# Side-chain recognition between a minibinder and a DUF4148 protein

The target was a DUF4148 domain-containing protein from Oxalobacteraceae.

Target sequence: MFTMSRKLASIAILTGLAALSIQSSYARDTDFAKDHPRRAEVIQREKHQKATNAKDAKNGSLTQAQAHQLNKEDNSIRREERADAAAGGGRITKSEQKQLNQQENAVNAQRSADIQSNKAGIATGK

Starting binder sequence: MTEPERQLDAQLEALARDEENREAVERIRELARRGLPVLARLALRALSDGRVSPEDRERIRELLQGFLRGELSAERTHDGLREIRRARRAAEAR

Predicted structure:
Amino acid sequence: MFTMSRKLASIAILTGLAALSIQSSYARDTDFAKDHPRRAEVIQREKHQKATNAKDAKNGSLTQAQAHQLNKEDNSIRREERADAAAGGGRITKSEQKQLNQQENAVNAQRSADIQSNKAGIATGK
Amino acid sequence: MTEPERQLDAQLEALARDEENREAVERIRELARRGLPVLARLALRALSDGRVSPEDRERIRELLQGFLRGELSAERTHDGLREIRRARRAAEAR
Repeated sequence: MFTMSRKLASIAILTGLAALSIQSSYARDTDFAKDHPRRAEVIQREKHQKATNAKDAKNGSLTQAQAHQLNKEDNSIRREERADAAAGGGRITKSEQKQLNQQENAVNAQRSADIQSNKAGIATGK
Repeated sequence: MTEPERQLDAQLEALARDEENREAVERIRELARRGLPVLARLALRALSDGRVSPEDRERIRELLQGFLRGELSAERTHDGLREIRRARRAAEAR
């Protein structure tokens, strides 16, 4: 079954090893993302936010504690997405996607506010 | 910047029109004030998703209070809220 082999890619997505495989060469066409576009969108966004949190901690825009808390929030969204999917037979609804995206938006807003607060402290305190 | 906060506030105000939700809503507001918007939104979803029973409402209040008193970790509070939602969705799916 070739689809299963490619999955490697869907298996890699299913196992979380997205960089593993032939599917990296198929940047758009992972079997998981094709079969579960709502879930893929939420998961991709969460991963991007965690990478951004780590980057901003490394460059000093965020404190270590701020980035750690933001990462914990993003991890919680991932768990919630998995719970929604499990209850929905492997799929999430449009309403669930919207609610999960609202949670991701809240994490992003908190990250931006933390960065802005840190900059305001730097600007005023030198 | 505060758009997610305004959305949360509006949703909580709507829930608070039901007197039976007011205590849970107040605890959710406190989570948001502590900078825990995802936990706050998960609690909101648990309180508003489907038809919440008086029993589920009580369990939500207990989870939030336990967290706010330092008796529950954030992770255990998240897990409890997710279980309430999972059980409700399973029951509604029949």

All structures and effects on binding described here were computed predictions, plausible but never measured.

## Helix 5 and the target's charged surface

The first variant carried Arg82→Lys in the binder's helix 5. Arg82 hydrogen-bonded to target Ser76 and lay against target Glu80 and the like-charged Arg79. The binder bearing this swap was predicted to fall far short of the starting design, which remained the current lead. No reliable binding pose emerged, suggesting that positive charge alone could not stand in for arginine.

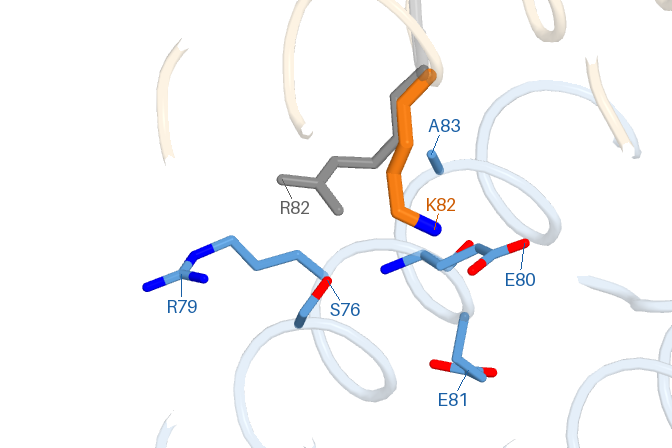
Arg82→Lys laid onto the earlier pose, with the old side chain gray, the new one orange and target residues, including Ser76, Arg79 and Glu80, blue. Here and below, any dashes link polar atoms that lie close in one sampled model; only those that persist from model to model count as bonds in the text.

The next variant paired Glu75→Lys with Arg89→Leu. Binder Glu75 had no steady partner, whereas Arg89 formed salt bridges with target Asp84 and Glu96, hydrogen-bonded to the Asp84 backbone and touched Ala87. Computed against the current lead, the outcome was strongly negative for binding. The complex could not be placed with confidence. Leucine cannot form salt bridges, a plausible cause, though the charge reversal at 75 may also have mattered.

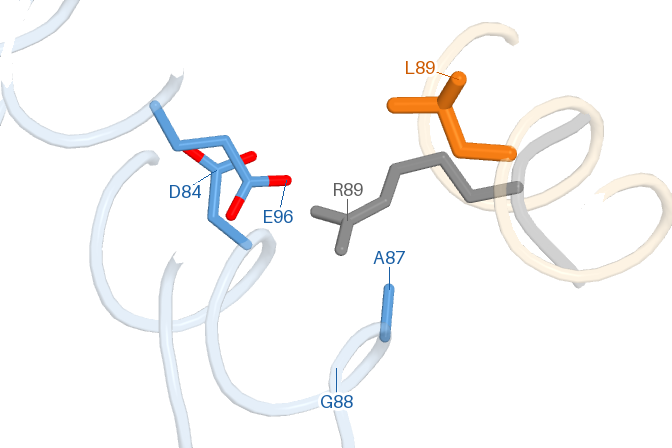
Arg89→Leu laid onto the earlier pose, near target Asp84, Ala87 and Glu96.

Arg82→Glu reversed the charge beside target Ser76, Arg79 and Glu80. Placed in the current lead, it shifted predicted binding very unfavorably, leaving no dependable pose. Glutamate might have complemented target Arg79, but it also risked repulsion from the adjacent Glu80.

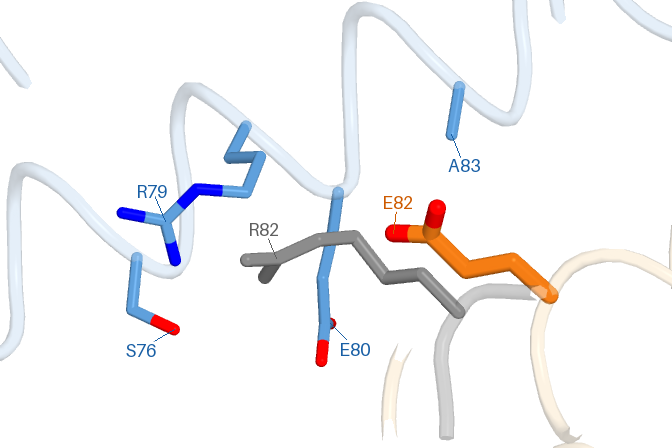
Arg82→Glu with target Ser76, Arg79, Glu80 and Ala83.

## The face shared by helices 3 and 5

Arg41→Lys came together with Glu75→Gln. Binder Arg41, in helix 3, rested on target Gln102 and Gln103, while Glu75 made no lasting contact. This variant greatly underperformed the current lead in modelled binding and had no trustworthy pose. Arginine's flat guanidinium group may have suited the glutamine amides better than lysine's tip, but neither swap was tested alone.

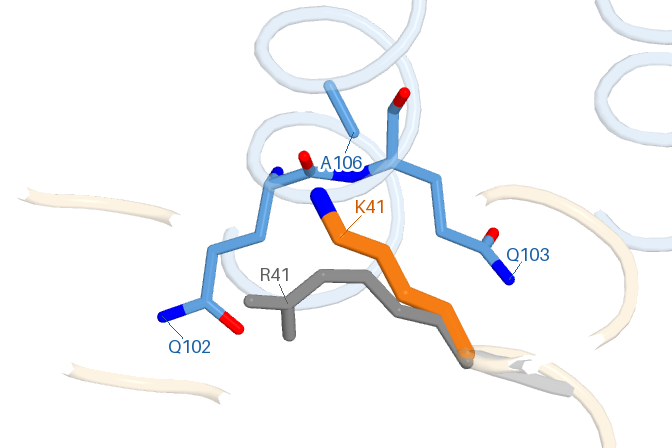
Arg41→Lys laid onto the earlier pose, near target Gln102, Gln103 and Ala106.

Another variant combined Gln11→Asn, Val38→Tyr and Arg89→Leu. Gln11, in helix 1, grazed target Gln102. Val38 nestled among target Glu73, Ile77 and Gln103, its backbone bonded to Glu73, and Arg89 bridged target Asp84 and Glu96. Carrying these swaps, the binder was expected to be far weaker than the current lead. Its placement was uncertain. Tyrosine may have crowded a valine-sized site, and the removal of charge at 89 was also suspect.

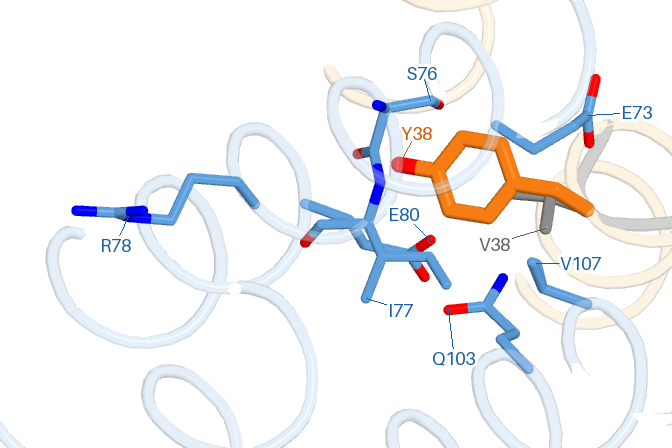
Val38→Tyr laid onto the earlier pose, near target Glu73, Ile77 and Gln103.

His78→Phe, Arg82→Asn and Arg89→Trp all fell along helix 5. His78 and Arg82 had hydrogen-bonded to target Ser76, and Arg89 had paired with target Asp84 and Glu96. Introduced together, the swaps were a large setback for predicted binding. No convincing complex formed, perhaps because bulky, nonpolar rings were poor partners for so polar a surface.

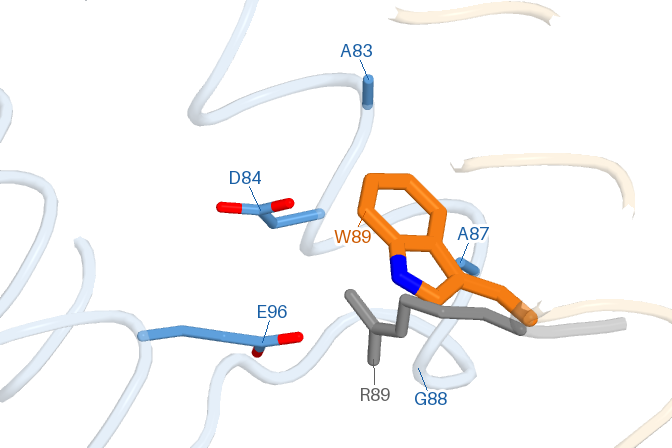
Arg89→Trp laid onto the earlier pose, near target Asp84, Ala87 and Glu96.

Arg82→Ser shortened the side chain that had reached target Ser76, Arg79 and Glu80. The binder bearing it outperformed the current lead in the prediction and took its place. Ser82 only brushed target Glu80 and Ala83, but binder Asp79 gained a salt bridge to target Arg79. The backbone of binder Val38 also bonded to target Gln103, while binder Arg45 stopped packing against target Glu80. Serine probably freed target Arg79 from a like-charged neighbor without adding an acid beside Glu80, something neither lysine nor glutamate offered.

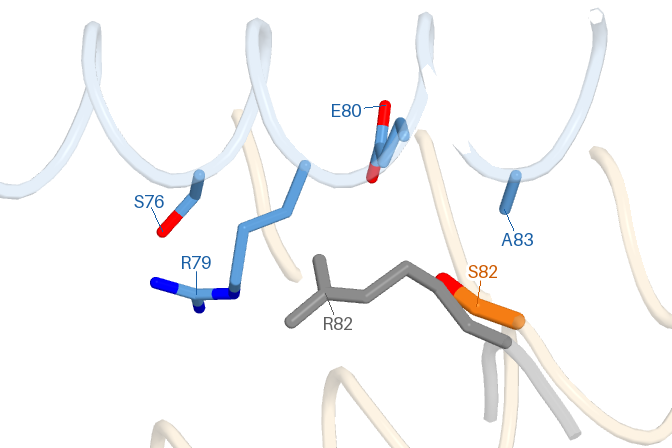
Arg82→Ser with target Ser76, Arg79, Glu80 and Ala83.

## The outer ends of the interface

Leu36→His and Arg89→Lys were made on the Ser82 design. Leu36, in a binder loop, skimmed target Gln69 and Glu73. Arg89 bonded to the target's Asp84 backbone, leaned on Ala87 and Glu96, and formed a salt bridge with the latter. The computed outcome against the current lead was positive for binding, and both swaps were kept. His36 made only glancing contact with target Glu73, while Lys89 retained the backbone bond, the Ala87 contact and the salt bridge. Such similar contacts did not explain the gain.

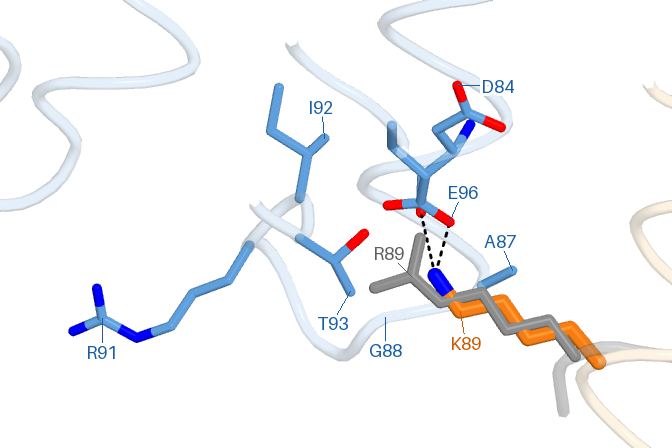
Arg89→Lys with target Asp84, Ala87 and Glu96.

Lys89→Tyr then replaced the amine that engaged target Glu96 and the Asp84 backbone. In the current lead, it moved predicted binding unfavorably. Tyr89 still met target Ala87 and hydrogen-bonded to Glu96, but binder Thr2, Val38 and His78 lost contacts elsewhere. A neutral hydroxyl was probably an incomplete substitute for a charge pair.

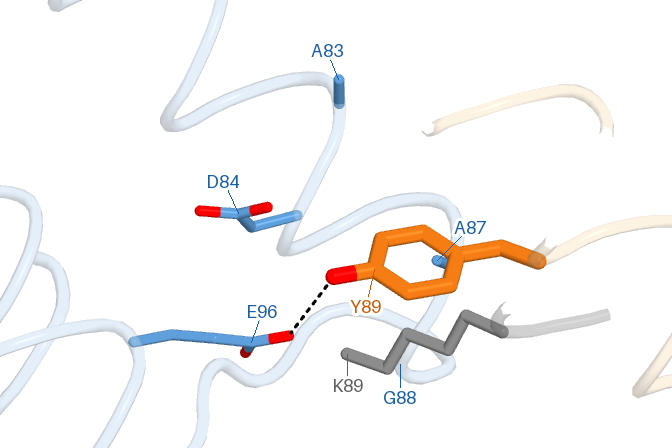
Lys89→Tyr with target Asp84, Ala87 and Glu96.

## Around target Glu80 and the glutamine patch

Leu42→Asn altered a helix 3 residue that lay against target Glu80. This variant far outperformed the current lead in modelled binding and was carried forward. Asn42 kept that contact. Binder Asp49 gained a hydrogen bond to target Gln99, and binder Glu75 a salt bridge to target Arg79, although binder Val38 and His78 gave up some contacts. A polar amide was probably a better neighbor for the carboxylate than leucine, which would displace water and offer nothing in return.

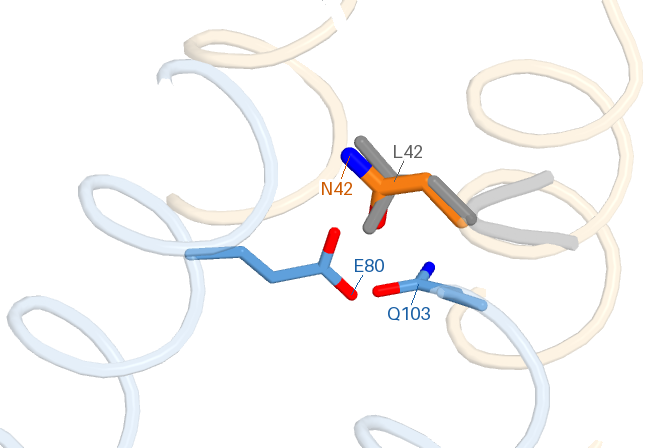
Leu42→Asn with target Glu80 and Gln103.

Arg41→Thr was paired with Asp49→Glu. Arg41 lay across target Gln102 and Gln103, hydrogen-bonding to the former, and the binder's loop residue Asp49 bonded to target Gln99. With both swaps, the binder was predicted to be much weaker than the current lead. Thr41 reached only target Gln103, Glu49 scarcely met target Gln99, and binder Arg45 lost its own bond to that glutamine. New hydrogen bonds from binder Gln11 and Ser82 apparently could not offset these losses.

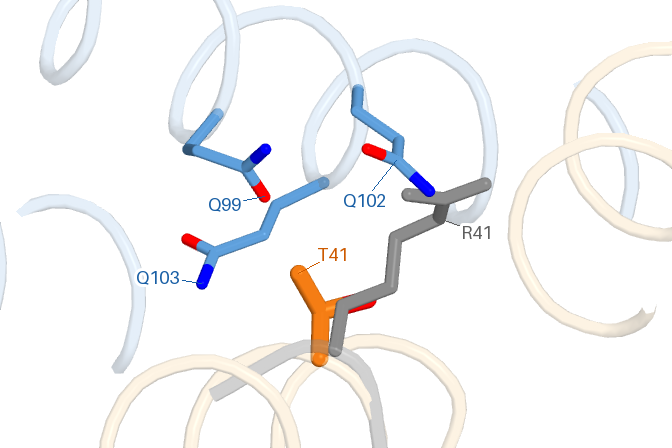
Arg41→Thr with target Gln99, Gln102 and Gln103.

His78→Phe, now alone, changed a ring that rested on target Ser76. Introduced into the current lead, it was a setback for computed binding. Phe78 spread over target Ser76, Ile77 and Glu80, yet binder Thr2 and Pro4 left target Ala109, and binder Pro37 left target Ala106. The larger ring may have tilted the binder, gaining local packing at the expense of distant contacts.

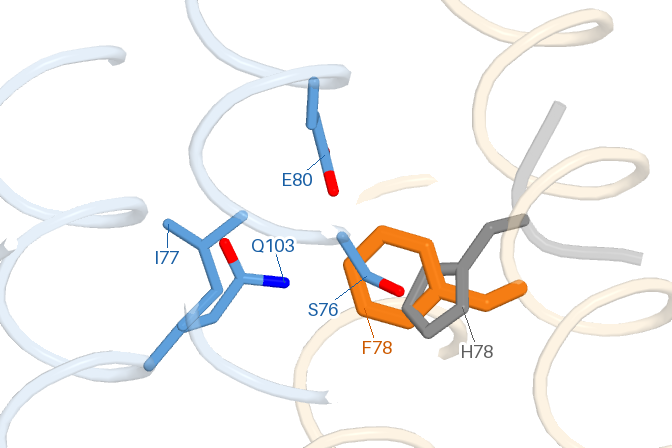
His78→Phe with target Ser76, Ile77, Glu80 and Gln103.

Gln7→Asn trimmed a helix 1 side chain that only just reached target Gln102. The binder bearing it was predicted to underperform the current lead. Asn7 made the same faint contact, so the interface offered no clear reason.

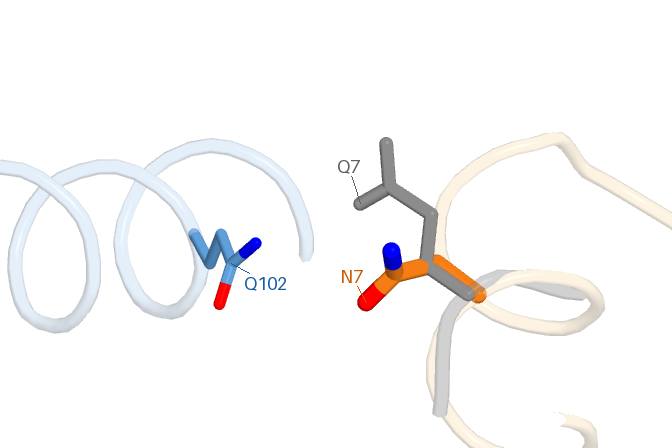
Gln7→Asn with target Gln102.

## The acidic patch and its surroundings

Arg85→Tyr replaced a helix 5 residue that formed salt bridges with target Glu80 and Asp84. Compared with the current lead, the computed outcome was negative for binding. Tyr85 hydrogen-bonded to target Glu96 instead. Binder His78, Ser82 and Arg86 gained contacts, while Asn42, Arg45 and Lys89 lost some. The missing positive charge probably cost more than this rearrangement returned.

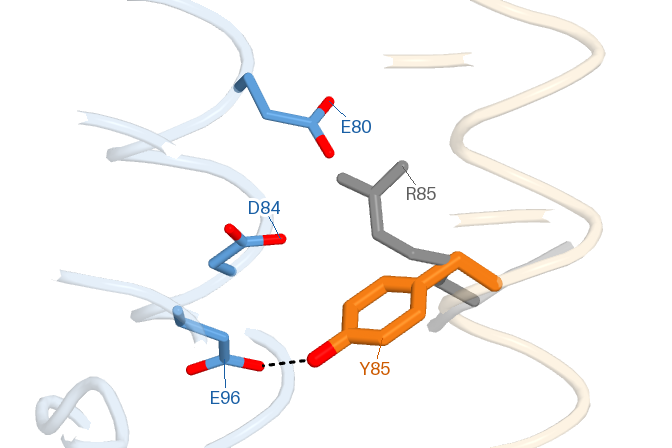
Arg85→Tyr with target Glu80, Asp84 and Glu96.

Lys89→Glu reversed the charge of the residue that touched target Ala87 and paired with Glu96. Placed in the current lead, it shifted predicted binding sharply for the worse. Glu89 now faced the like charge of target Glu96, and binder Asn42 and Arg45 lost their packing against target Glu80. Repulsion would explain why glutamate cost more than neutral tyrosine had.

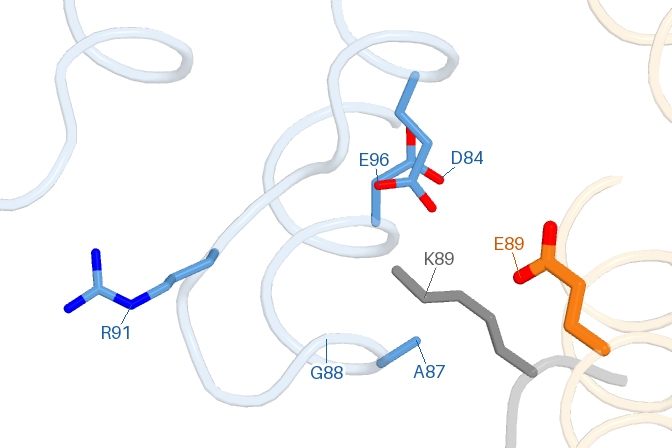
Lys89→Glu with target Asp84, Ala87 and Glu96.

Asn42→Asp turned the amide beside target Glu80 into an acid of nearly the same shape. This variant fell far below the current lead in modelled binding. Asp42 and the backbone of binder Val38 gained hydrogen bonds to target Gln103, but the new carboxylate sat close to target Glu80. Taken with leucine and asparagine, this suggested a site suited to polarity without negative charge.

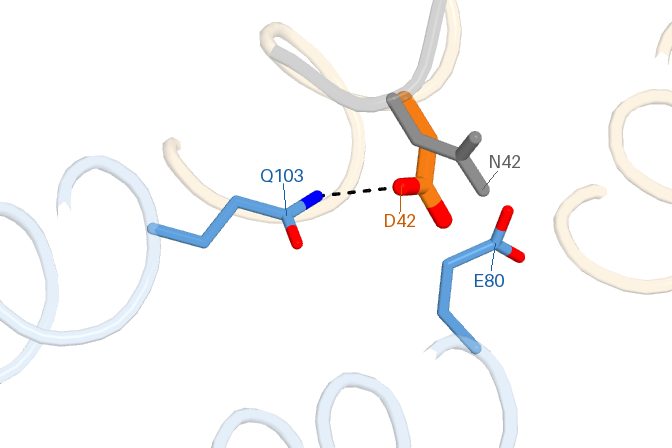
Asn42→Asp with target Glu80 and Gln103.

Pro37→Ser, Arg45→Tyr and Ser82→His were made together. In helix 3, Pro37 touched target Ala106, while Arg45 formed salt bridges with target Glu80 and Asp84 and bonded to Gln99. Ser82 lightly met target Glu80 and Ala83. Carrying these swaps, the binder was expected to be stronger than the current lead, and it replaced it.

Ser37 kept the Ala106 contact and hydrogen-bonded to target Gln110 and, through its backbone, Glu73. Tyr45 lay along target Gln99, Gln102 and Gln103, bonding to Gln102 and the Gln99 backbone. His82 rested on target Glu80 and bonded to Asp84. Binder Val38, His78 and Arg85 also gained hydrogen bonds, although Arg41 lost its bond to target Gln102, Asn42 its contact with target Glu80, and Arg85 its bridge to target Asp84. The wider polar network may have outweighed the lost salt bridges, but no single swap could be credited.

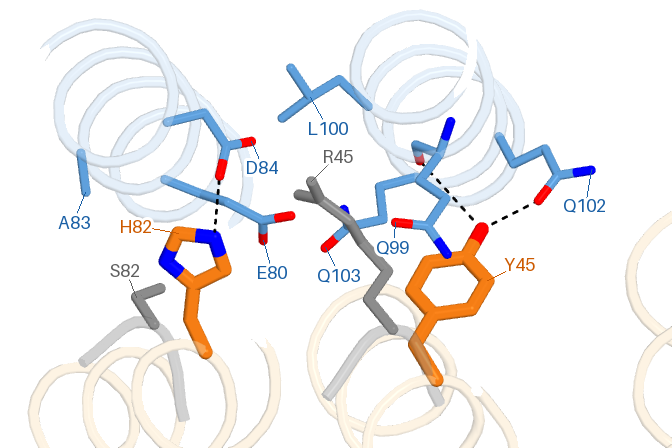
Arg45→Tyr and Ser82→His with target Glu80, Asp84, Gln99, Gln102 and Gln103.

## The interface as a whole

That variant was the best overall, predicted to bind far better than the starting design. It differed from the start by Leu36→His, Pro37→Ser, Leu42→Asn, Arg45→Tyr, Arg82→His and Arg89→Lys.

Final binder sequence: MTEPERQLDAQLEALARDEENREAVERIRELARRGHSVLARNALYALSDGRVSPEDRERIRELLQGFLRGELSAERTHDGLHEIRRARKAAEAR

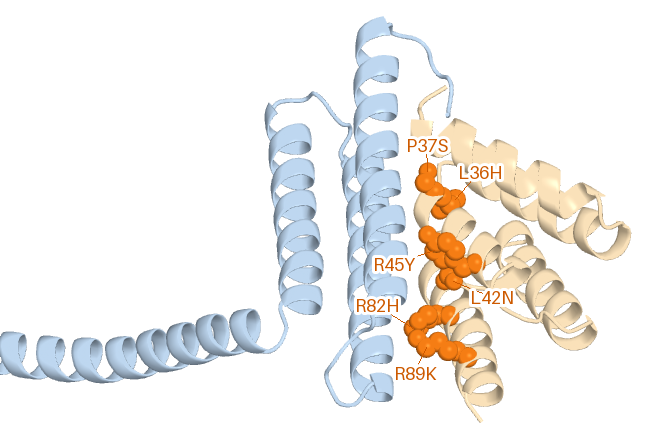
The final complex, with the target pale blue, the binder pale orange and side chains that differ from the start as orange spheres.

The predictions favored a largely polar binder matched to the target's charges. On helix 5, that meant positive side chains at 85 and 89 facing target Glu80 and Glu96, with acids at 75 and 79 facing target Arg79. Histidine was preferred to phenylalanine at 78, and position 82 did best with serine or, alongside other swaps, histidine. On helix 3, the clearest preference was for a neutral amide at 42. The best design also held a compact valine at 38, a hydrogen-bonding serine at 37, and Arg41 and Tyr45 against the target's glutamines.

The predictions disfavored acids at binder positions 42, 82 and 89, lysine at 82, and aromatic rings in place of the charges at 85 and 89. Every variant that replaced binder Val38 or Arg41 also fared poorly, though each carried other swaps as well.